Substitutions in a nanobody directed at a Kribbella CGNR zinc finger protein

The nanobody covered a largely helical surface of the Kribbella CGNR zinc finger protein, extending from the N-terminal part of the chain to the cysteine-rich region near the C-terminus. All structures and binding outcomes were computed, and none was tested by experiment.

Target sequence: MSRVPTADPLLGFVLDFCNTYDLLEDPPDRLSMPLVARLADRSELPPPGLADDDLERVRAVRNQLYEVFAADSMDAQIGVLNRLFDSYGATPRLVERRSTSAALGTSAPRLAATGGSDPVARLAVASADALARAIAEGAGDRLRTCAGDPCRCVYVDRSKANRQRYCCELCNDRMASAAYRRRKAD

Starting nanobody (VHH) sequence: QVQLQESGGGLVQAGGSLRLSCAASGSISSIRTTGWYRQAPGKEREQVAGIYSDGDTEYADSVKGRFTISRDNDTVYLQMNSLKPEDTAVYYCAASHGFLISSPYRFDYWGQGTQVTVSS

Predicted complex (target, then binder):
């Protein structure tokens, strides 16, 4: 049963983080530690504490998370995520819920995986935890990479039919225009 | 799915004002950012303004001090004052599930556009 994942700021962060590598941009890789910090702040995540010399390790984390979106099966998604949890030393913790619109009765903690004191491990484990949560909700088949050429962006298919193939409407339009030109050239 | 509908475009003399509206409907609870883009003939689509779910705003340098983006419920507005002929373009509303908005390709949904023409 495929389900659209619940609204989750951390899942939104993971999508943004993966898409800092975007083949439609120049330069395509826009990853920087200030950018990651801004994305985390907007998603109401703790400051990541990343330094500029963490860049290569953070790029590797981005690549590993991308594999979850590119996986062809739930078993493959699980394999990637469990390897990521093992590699970064994930441990379970109860954490307080964060909300900018907190109301009475919203203080219940949630179970989360955490990465200890290493900022790169914290980033990796928190990101993997968000993806694992989406999969556990039945949304694993909605975590996809764009079928556009060129494009490698990740997205969540939020459509009723669960048949979205492109990350955005502009990418869909670009590919439709290219297909039209190919038909005319026949 | 999210549908966006722009309104409020038109013809105005330089120095005048217009207010654009973008009404959002559908599954909008996961929208984090809404923005306005514009595209003049023969040019690339460029960002004009963005508003984040927490109310923070961003503006292109070319419109700072003249344009104001705001949100009321499911509608985002662009108040355009002191309009110049170079503001002439089709204005598009866009919505994103994320906060990485430096590229138009990071916006998941787009309206069909509304024409703004500023005569000298």
């Amino acid at each position: 049963m495929s389900r659209v994942p619940t609204a989750d700021p951390l899942l939104g962060f993971v999508l943004d983080f993966c898409n800092t590598y975007d083949l439609l941009e120049d330069p395509p890789d826009r990853l920087s530690m200030p950018l990651v910090a801004r994305l985390a702040d907007r998603s109401e995540l703790p400051p990541p504490g990343l330094a500029d010399d963490d860049l290569e390790r953070v790029r590797a984390v981005r690549n590993q998370l991308y594999e979850v979106f590119a996986a062809d099966s739930m078993d493959a998604q699980i394999g990637v995520l469990n390897r990521l949890f093992d590699s970064y030393g994930a441990t379970p913790r109860l954490v307080e819920r964060r909300s900018t619109s907190a109301a009475l009765g919203t203080s219940a903690p949630r179970l989360a995986a955490t990465g200890g004191s290493d900022p790169v491990a914290r980033l990796a484990v928190a990101s993997a935890d968000a993806l694992a949560r989406a999969i556990a909700e039945g949304a694993g088949d909605r975590l996809r990479t764009c079928a556009g050429d060129p494009c490698r962006c990740v997205y969540v298919d939020r459509s009723k039919a669960n048949r979205q193939r492109y990350c955005c409407e502009l990418c869909n339009d670009r590919m439709a225009s290219a297909a039209y030109r190919r038909r005319k050239a026949d | 799915q999210v549908q966006l509908q722009e309104s409020g475009g038109g013809l105005v003399q330089a120095g005048g004002s217009l207010r654009l509206s973008c009404a959002a409907s559908g599954s909008i609870s996961s929208i984090r950012t809404t923005g306005w883009y514009r595209q003049a003939p023969g040019k690339e689509r460029e960002q004009v303004a963005g508003i984040y779910s927490d109310g923070d705003t961003e503006y292109a340098d070319s419109v700072k001090g003249r344009f104001t983006i705001s949100r009321d419920n499911d509608t985002v507005y662009l108040q355009m004052n002191s309009l110049k002929p170079e503001d002439t373009a089709v204005y598009y509303c866009a919505a994103s599930h994320g906060f990485l908005i430096s590229s138009p390709y990071r916006f998941d949904y787009w309206g069909q556009g509304t024409q703004v023409t500023v005569s000298s």

Residues were numbered sequentially along each chain, without antibody-specific numbering. At the start, CDR2 residues Y52, D54 and D56 surrounded target R42. CDR3 ran past target D16, D22 and R30 to the helix bearing L170 and C171. Each variant was compared with its parent, the best design up to that point.

1. R32→Q in CDR1 with L100→F in CDR3 reduced predicted binding. Position 32 only grazed the target with either side chain. L100 had lain against target D16, N19, T20 and L35; the larger phenylalanine kept D16 and L35 but traded the others for R30 and L39. Binder S102 lost its hydrogen bond to target R30, suggesting that the ring disturbed its neighbours.

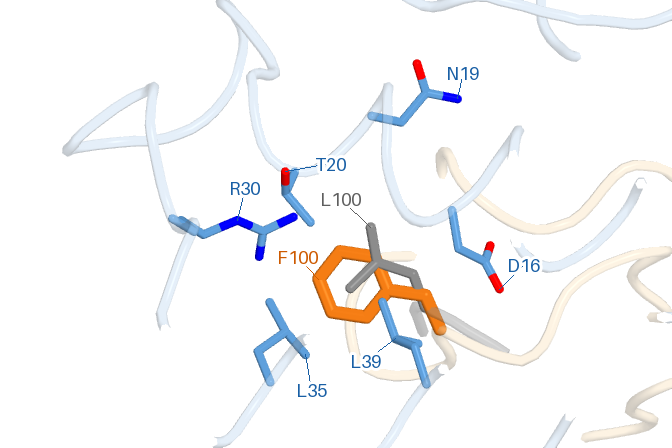
L100→F near target D16, N19, R30 and L35, with the old side chain gray, the new one orange and target residues blue. Each close-up shows one of several predicted models, with close polar atoms joined by dashes; only those that persist from model to model count as bonds in the text.

2. With S102→D and D108→H, both in CDR3, the nanobody was expected to be a stronger binder. The aspartate turned a hydrogen bond with target R30 into a salt bridge. D108 had only brushed target C167, C168 and E169, whereas H108 formed a main-chain hydrogen bond with E169. Removing an acid near that glutamate may also have helped, although neither substitution was tested alone. Both were carried forward.

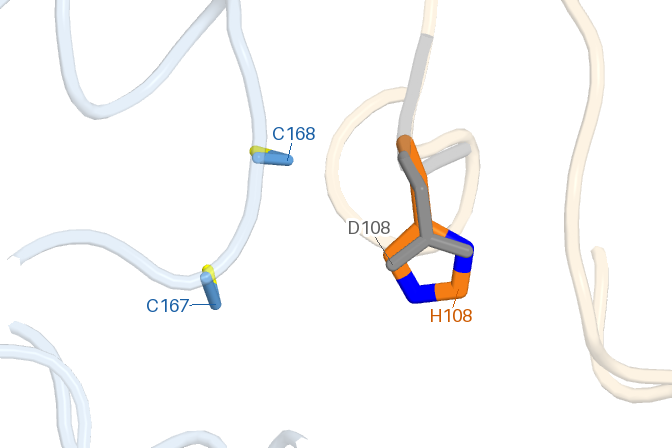
D108→H beside target C167 and C168.

3. The CDR3 pair D102→T and Y109→L was predicted to bind far worse. Uncharged threonine rested against target R30 but could not keep the salt bridge. Y109 had scarcely reached target E169, yet both flanking residues, H108 and W110, now lost their backbone hydrogen bonds to it. The tyrosine may have supported the base of the loop.

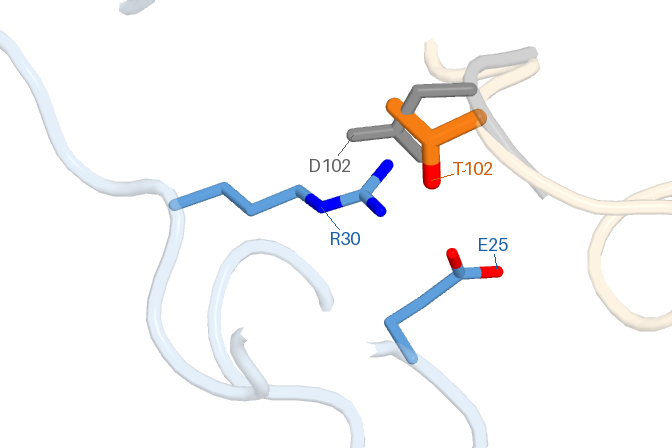
D102→T with target E25 and R30.

4. Changing the same positions by D102→Y and Y109→N greatly reduced predicted binding. The complex could not be modelled reliably, so the new contacts were unknown. As in variant 3, both the charge facing target R30 and the ring at binder position 109 had been removed.

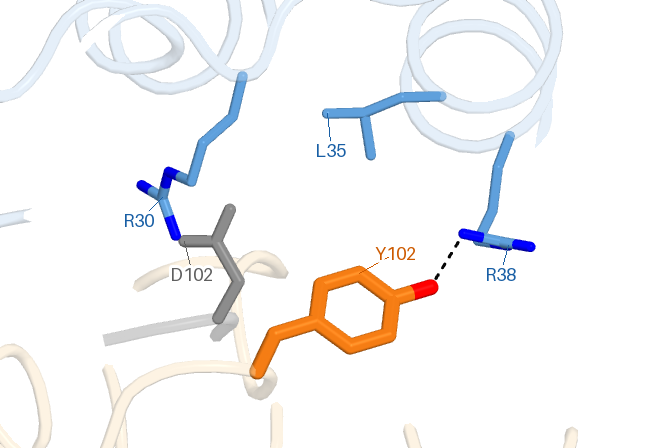
D102→Y near target R30, L35 and R38.

5. R32→Y in CDR1 with S103→E in CDR3 improved predicted binding. The arginine had hardly met target P9, while the tyrosine lay against D8 and P9 and hydrogen-bonded to the D8 backbone; proline offers a good surface for an aromatic ring. E103 exchanged the serine's hydrogen bond to target E25 for a salt bridge with R30, and binder D102 no longer held a steady contact. Binder S30 gained contacts with target A7 and R158, although L100 lost its backbone hydrogen bond to D16. This variant became the parent.

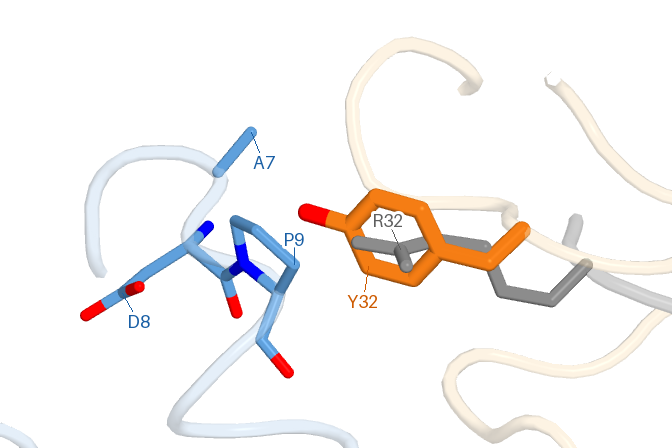
R32→Y beside target A7, D8 and P9.

6. A variant carrying L100→Y and R106→L in CDR3 was expected to be a much weaker binder. No dependable binding mode emerged. In the parent, L100 lay against target D16 and L39, while R106 touched N19 and paired with D22, despite the like charge of nearby R30. Leucine could not form that ion pair, and tyrosine may have been too bulky.

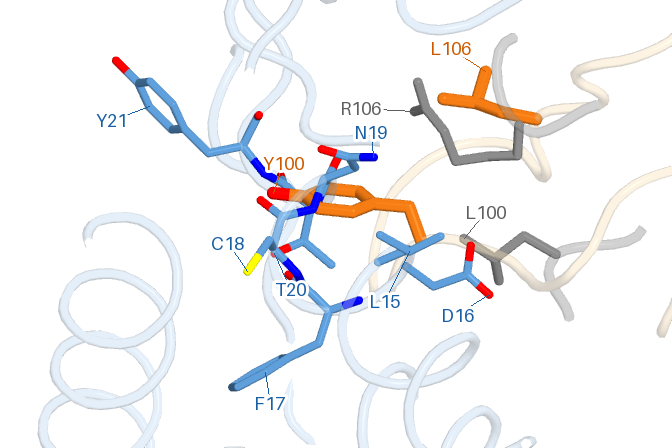
L100→Y and R106→L laid onto the parent's pose, near target D16, N19 and T20.

7. Predicted binding was sharply reduced by Y52→K in CDR2 with R106→K in CDR3. The nanobody's position became uncertain. Lysine at 52 replaced a ring lying against target R42 with a potentially repulsive charge. Lysine at 106 stayed positive but lacked the guanidinium group that had engaged target D22.

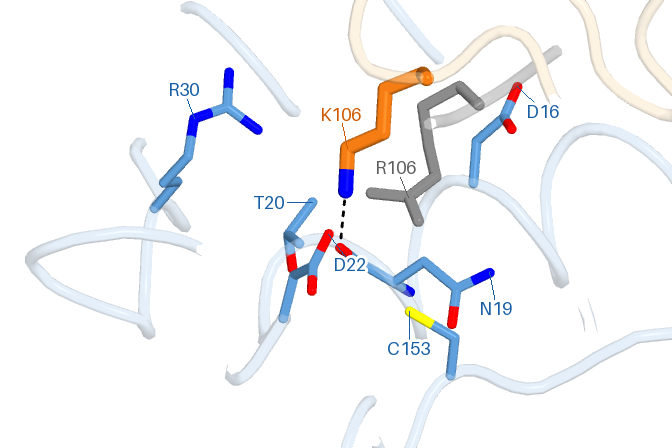
R106→K near target N19, D22 and R30.

8. The CDR3 substitutions L100→H and Y109→E gave a variant predicted to bind much worse. The model did not settle on an orientation. Histidine brought polarity to a position that had contacted target L39, and glutamate put an acid where the tyrosine had skirted target R158 and E169. Either could have been responsible.

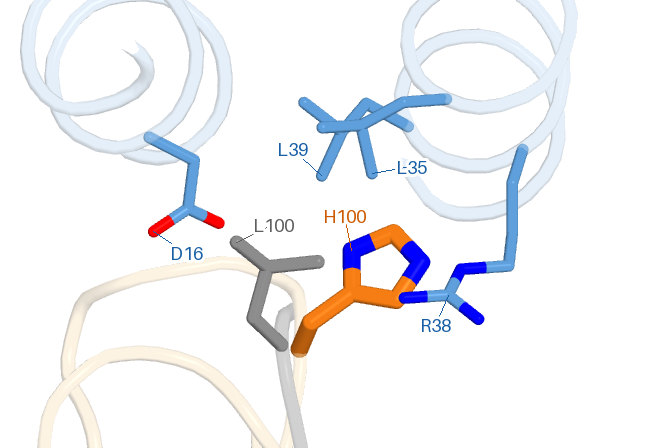
L100→H laid onto the parent's pose, near target D16, L35, R38 and L39.

9. Y32→S in CDR1 with F99→N in CDR3 was expected to yield a far weaker binder. No trustworthy complex was obtained. Both rings had met target P9, with F99 also covering G12, R42 and S43. Small polar side chains probably left this patch poorly filled.

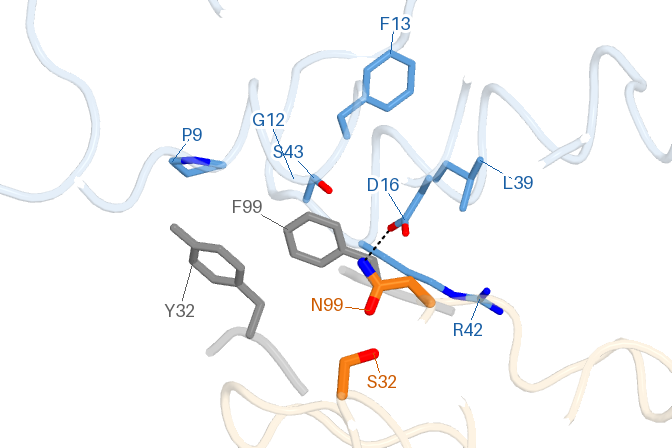
F99→N and Y32→S near target P9, G12, R42 and S43.

10. With S29→R and S30→T in CDR1, the nanobody was predicted to bind worse. Position 29 remained at the fringe of target A7. T30 touched target A7 and R158 but lacked the serine's hydrogen bond to R158, perhaps because branching reoriented the hydroxyl.

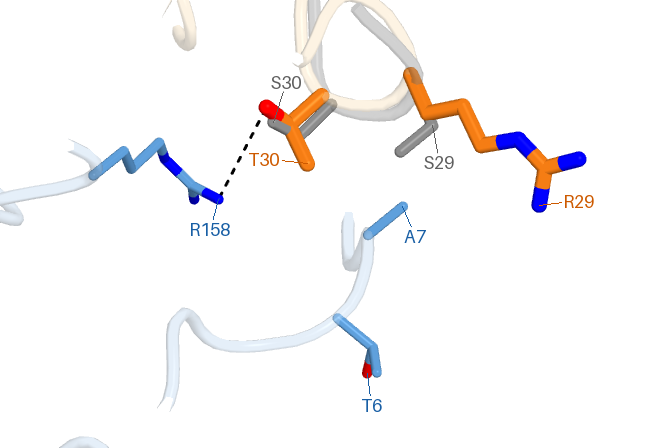
S30→T and S29→R beside target T6, A7 and R158.

11. F99→Y and Y105→W in CDR3 markedly reduced predicted binding. Y99 kept most of the phenylalanine's contacts, reached target F13 and hydrogen-bonded to the P9 backbone. W105 retained target L24 and L170 but lost C168 and C171. The larger ring may have fitted poorly, though the cost of burying a hydroxyl at 99 could not be excluded.

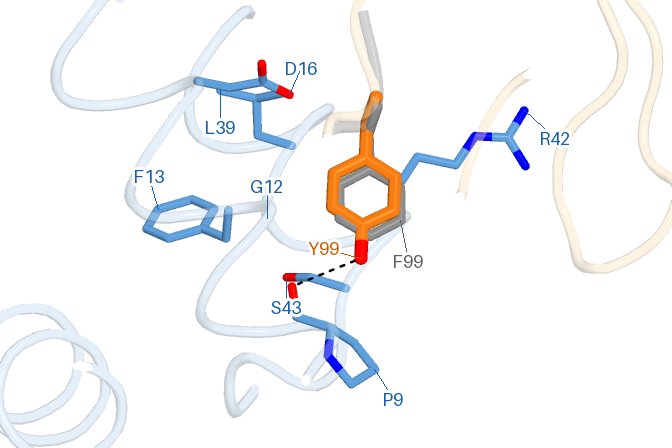
F99→Y among target P9, G12, F13 and R42.

12. Combining S30→W in CDR1 with D54→G in CDR2 gave a design predicted to bind far worse. Tryptophan reached target V4 and the P5 backbone but gave up the hydrogen bond to R158. Glycine removed a salt bridge to target R42, although binder E58 formed another. Binder D56 and E103 approached target acids D41 and E25, and Y105 lost L24 and C171, suggesting an unfavourable shift across the interface.

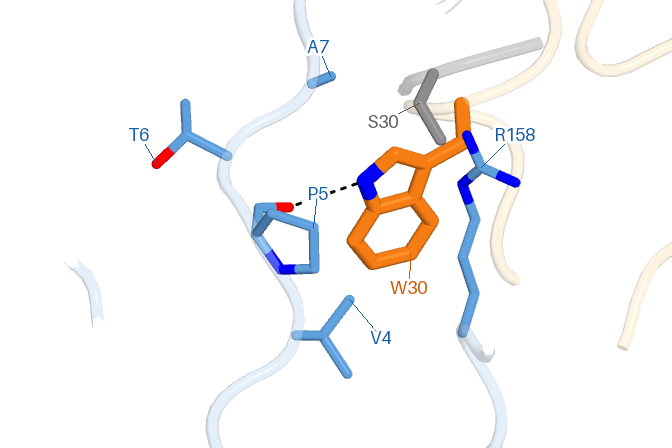
S30→W near target V4, P5, A7 and R158.

13. S30→E in CDR1 and Y52→E in CDR2 were expected to make a much weaker binder. The placement was unreliable, even though the replaced residues had contacted target R158 and R42, respectively. Opposite charge apparently did not suffice to replace the small hydroxyl and the ring together.

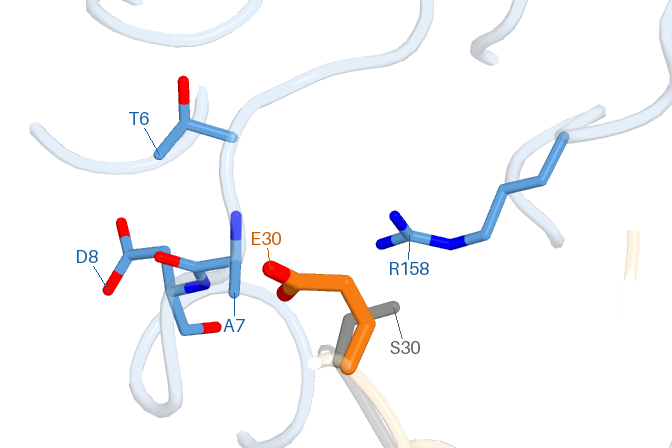
S30→E laid onto the parent's pose, near target A7, D8 and R158.

14. Predicted binding was greatly reduced by the CDR1 pair S30→G and Y32→D. No credible arrangement was found. Glycine lacked the hydroxyl that had bonded to target R158, while aspartate removed the ring from P9 and may have repelled D8.

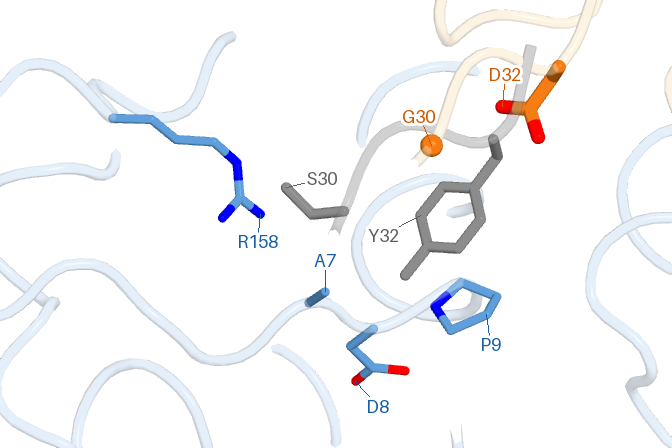
Y32→D and S30→G near target D8, P9 and R158.

15. With L100→H and D102→L in CDR3, the variant was predicted to bind much worse. H100 made a backbone hydrogen bond to target D16 but lost the leucine's packing against D16 and L39. L102 reached target L35, where the aspartate had made no lasting contact. Binder D54 lost its salt bridge to R42 and Y105 left L24, so the new hydrophobic contact seemed insufficient compensation.

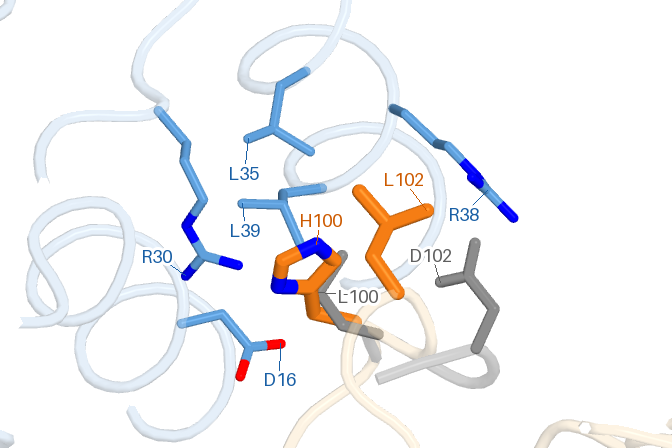
L100→H and D102→L near target D16, R30, L35 and L39.

16. Y52→F in CDR2 with E103→S in CDR3 left predicted binding essentially unchanged. Phenylalanine still lay against target R42, suggesting that the tyrosine hydroxyl was dispensable. S103 swapped the salt bridge with target R30 for its original hydrogen bond to E25, and binder E58 gained a salt bridge to R42. This hinted that Y32 had mattered more than E103 in variant 5, without proving it. The parent was kept.

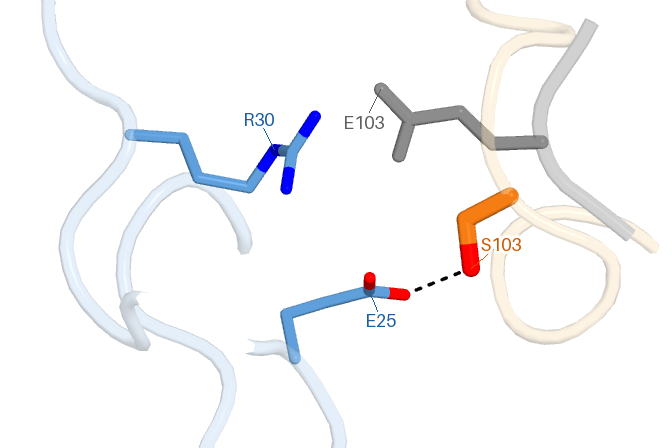
E103→S with target E25 and R30.

17. The variant with Y52→L in CDR2 and Y109→F in CDR3 was expected to be a far weaker binder. Its docking was uncertain. Leucine lacked a flat aromatic face for target R42, consistent with the pattern of variants 7, 13 and 16. Losing the Y109 hydroxyl could also have contributed, although that residue's slight contacts offered no explanation.

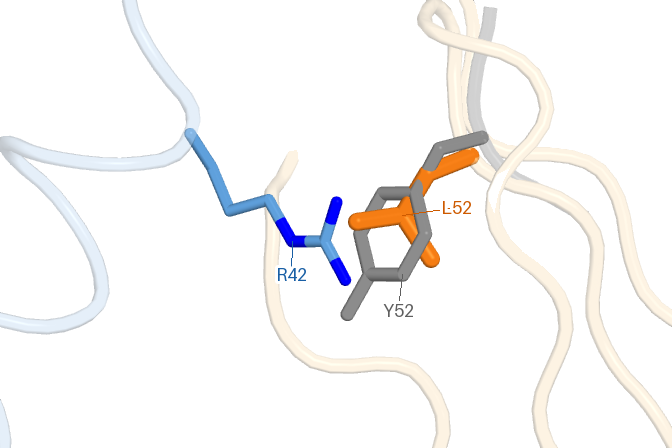
Y52→L laid onto the parent's pose, beside target R42.

18. G98→N and F107→Q in CDR3 strongly reduced predicted binding. N98 gained a hydrogen bond to target D16, while position 107 stayed marginal near C168. Binder D54 lost its salt bridge to R42, which E58 took up, and Y105 lost L24 and C171. The original glycine and phenylalanine may have served to shape the loop.

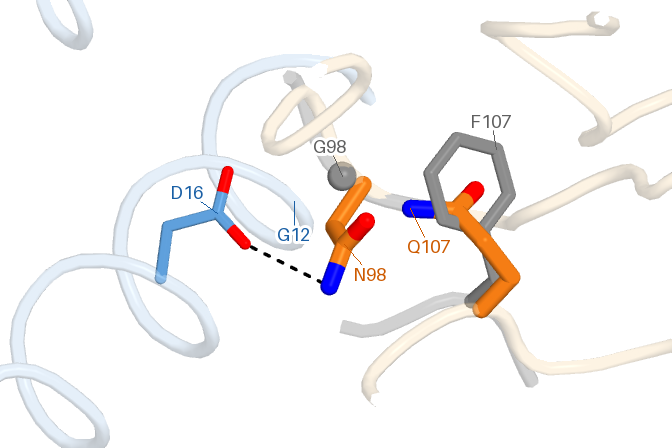
G98→N beside target G12 and D16.

The best design was variant 5, carrying R32→Y, S102→D, S103→E and D108→H. It was modelled with a confident interface and predicted to bind far better than the starting nanobody.

Final sequence: QVQLQESGGGLVQAGGSLRLSCAASGSISSIYTTGWYRQAPGKEREQVAGIYSDGDTEYADSVKGRFTISRDNDTVYLQMNSLKPEDTAVYYCAASHGFLIDEPYRFHYWGQGTQVTVSS

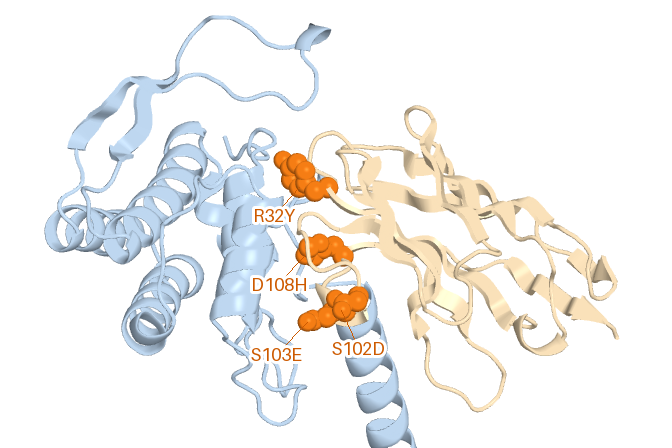
The final complex, with the target pale blue, the nanobody pale orange and side chains that differ from the start as orange spheres.

Because substitutions came in pairs, preferences at single positions remained inferences. The predictions favoured aromatic binder residues at key sites: Y32 and F99 around target P9, tyrosine or phenylalanine at 52 against R42, and Y105 against L24, C168, L170 and C171. They favoured leucine at 100 beside target D16 and L39, and a small serine at 30 bonding to R158. Complementary charges came from binder D54 and D56 at target R42, R106 at D22, and an acid at 102 or 103 near R30, though serine at 103 was tolerated. The backbones of H108 and W110 held target E169.

The predictions disfavoured variants that replaced those rings with charged or smaller side chains, enlarged positions 30, 100 or 105, or altered R106. They also favoured keeping G98, D102, F107 and Y109 despite their minimal target contact, possibly because these residues held CDR3 in shape.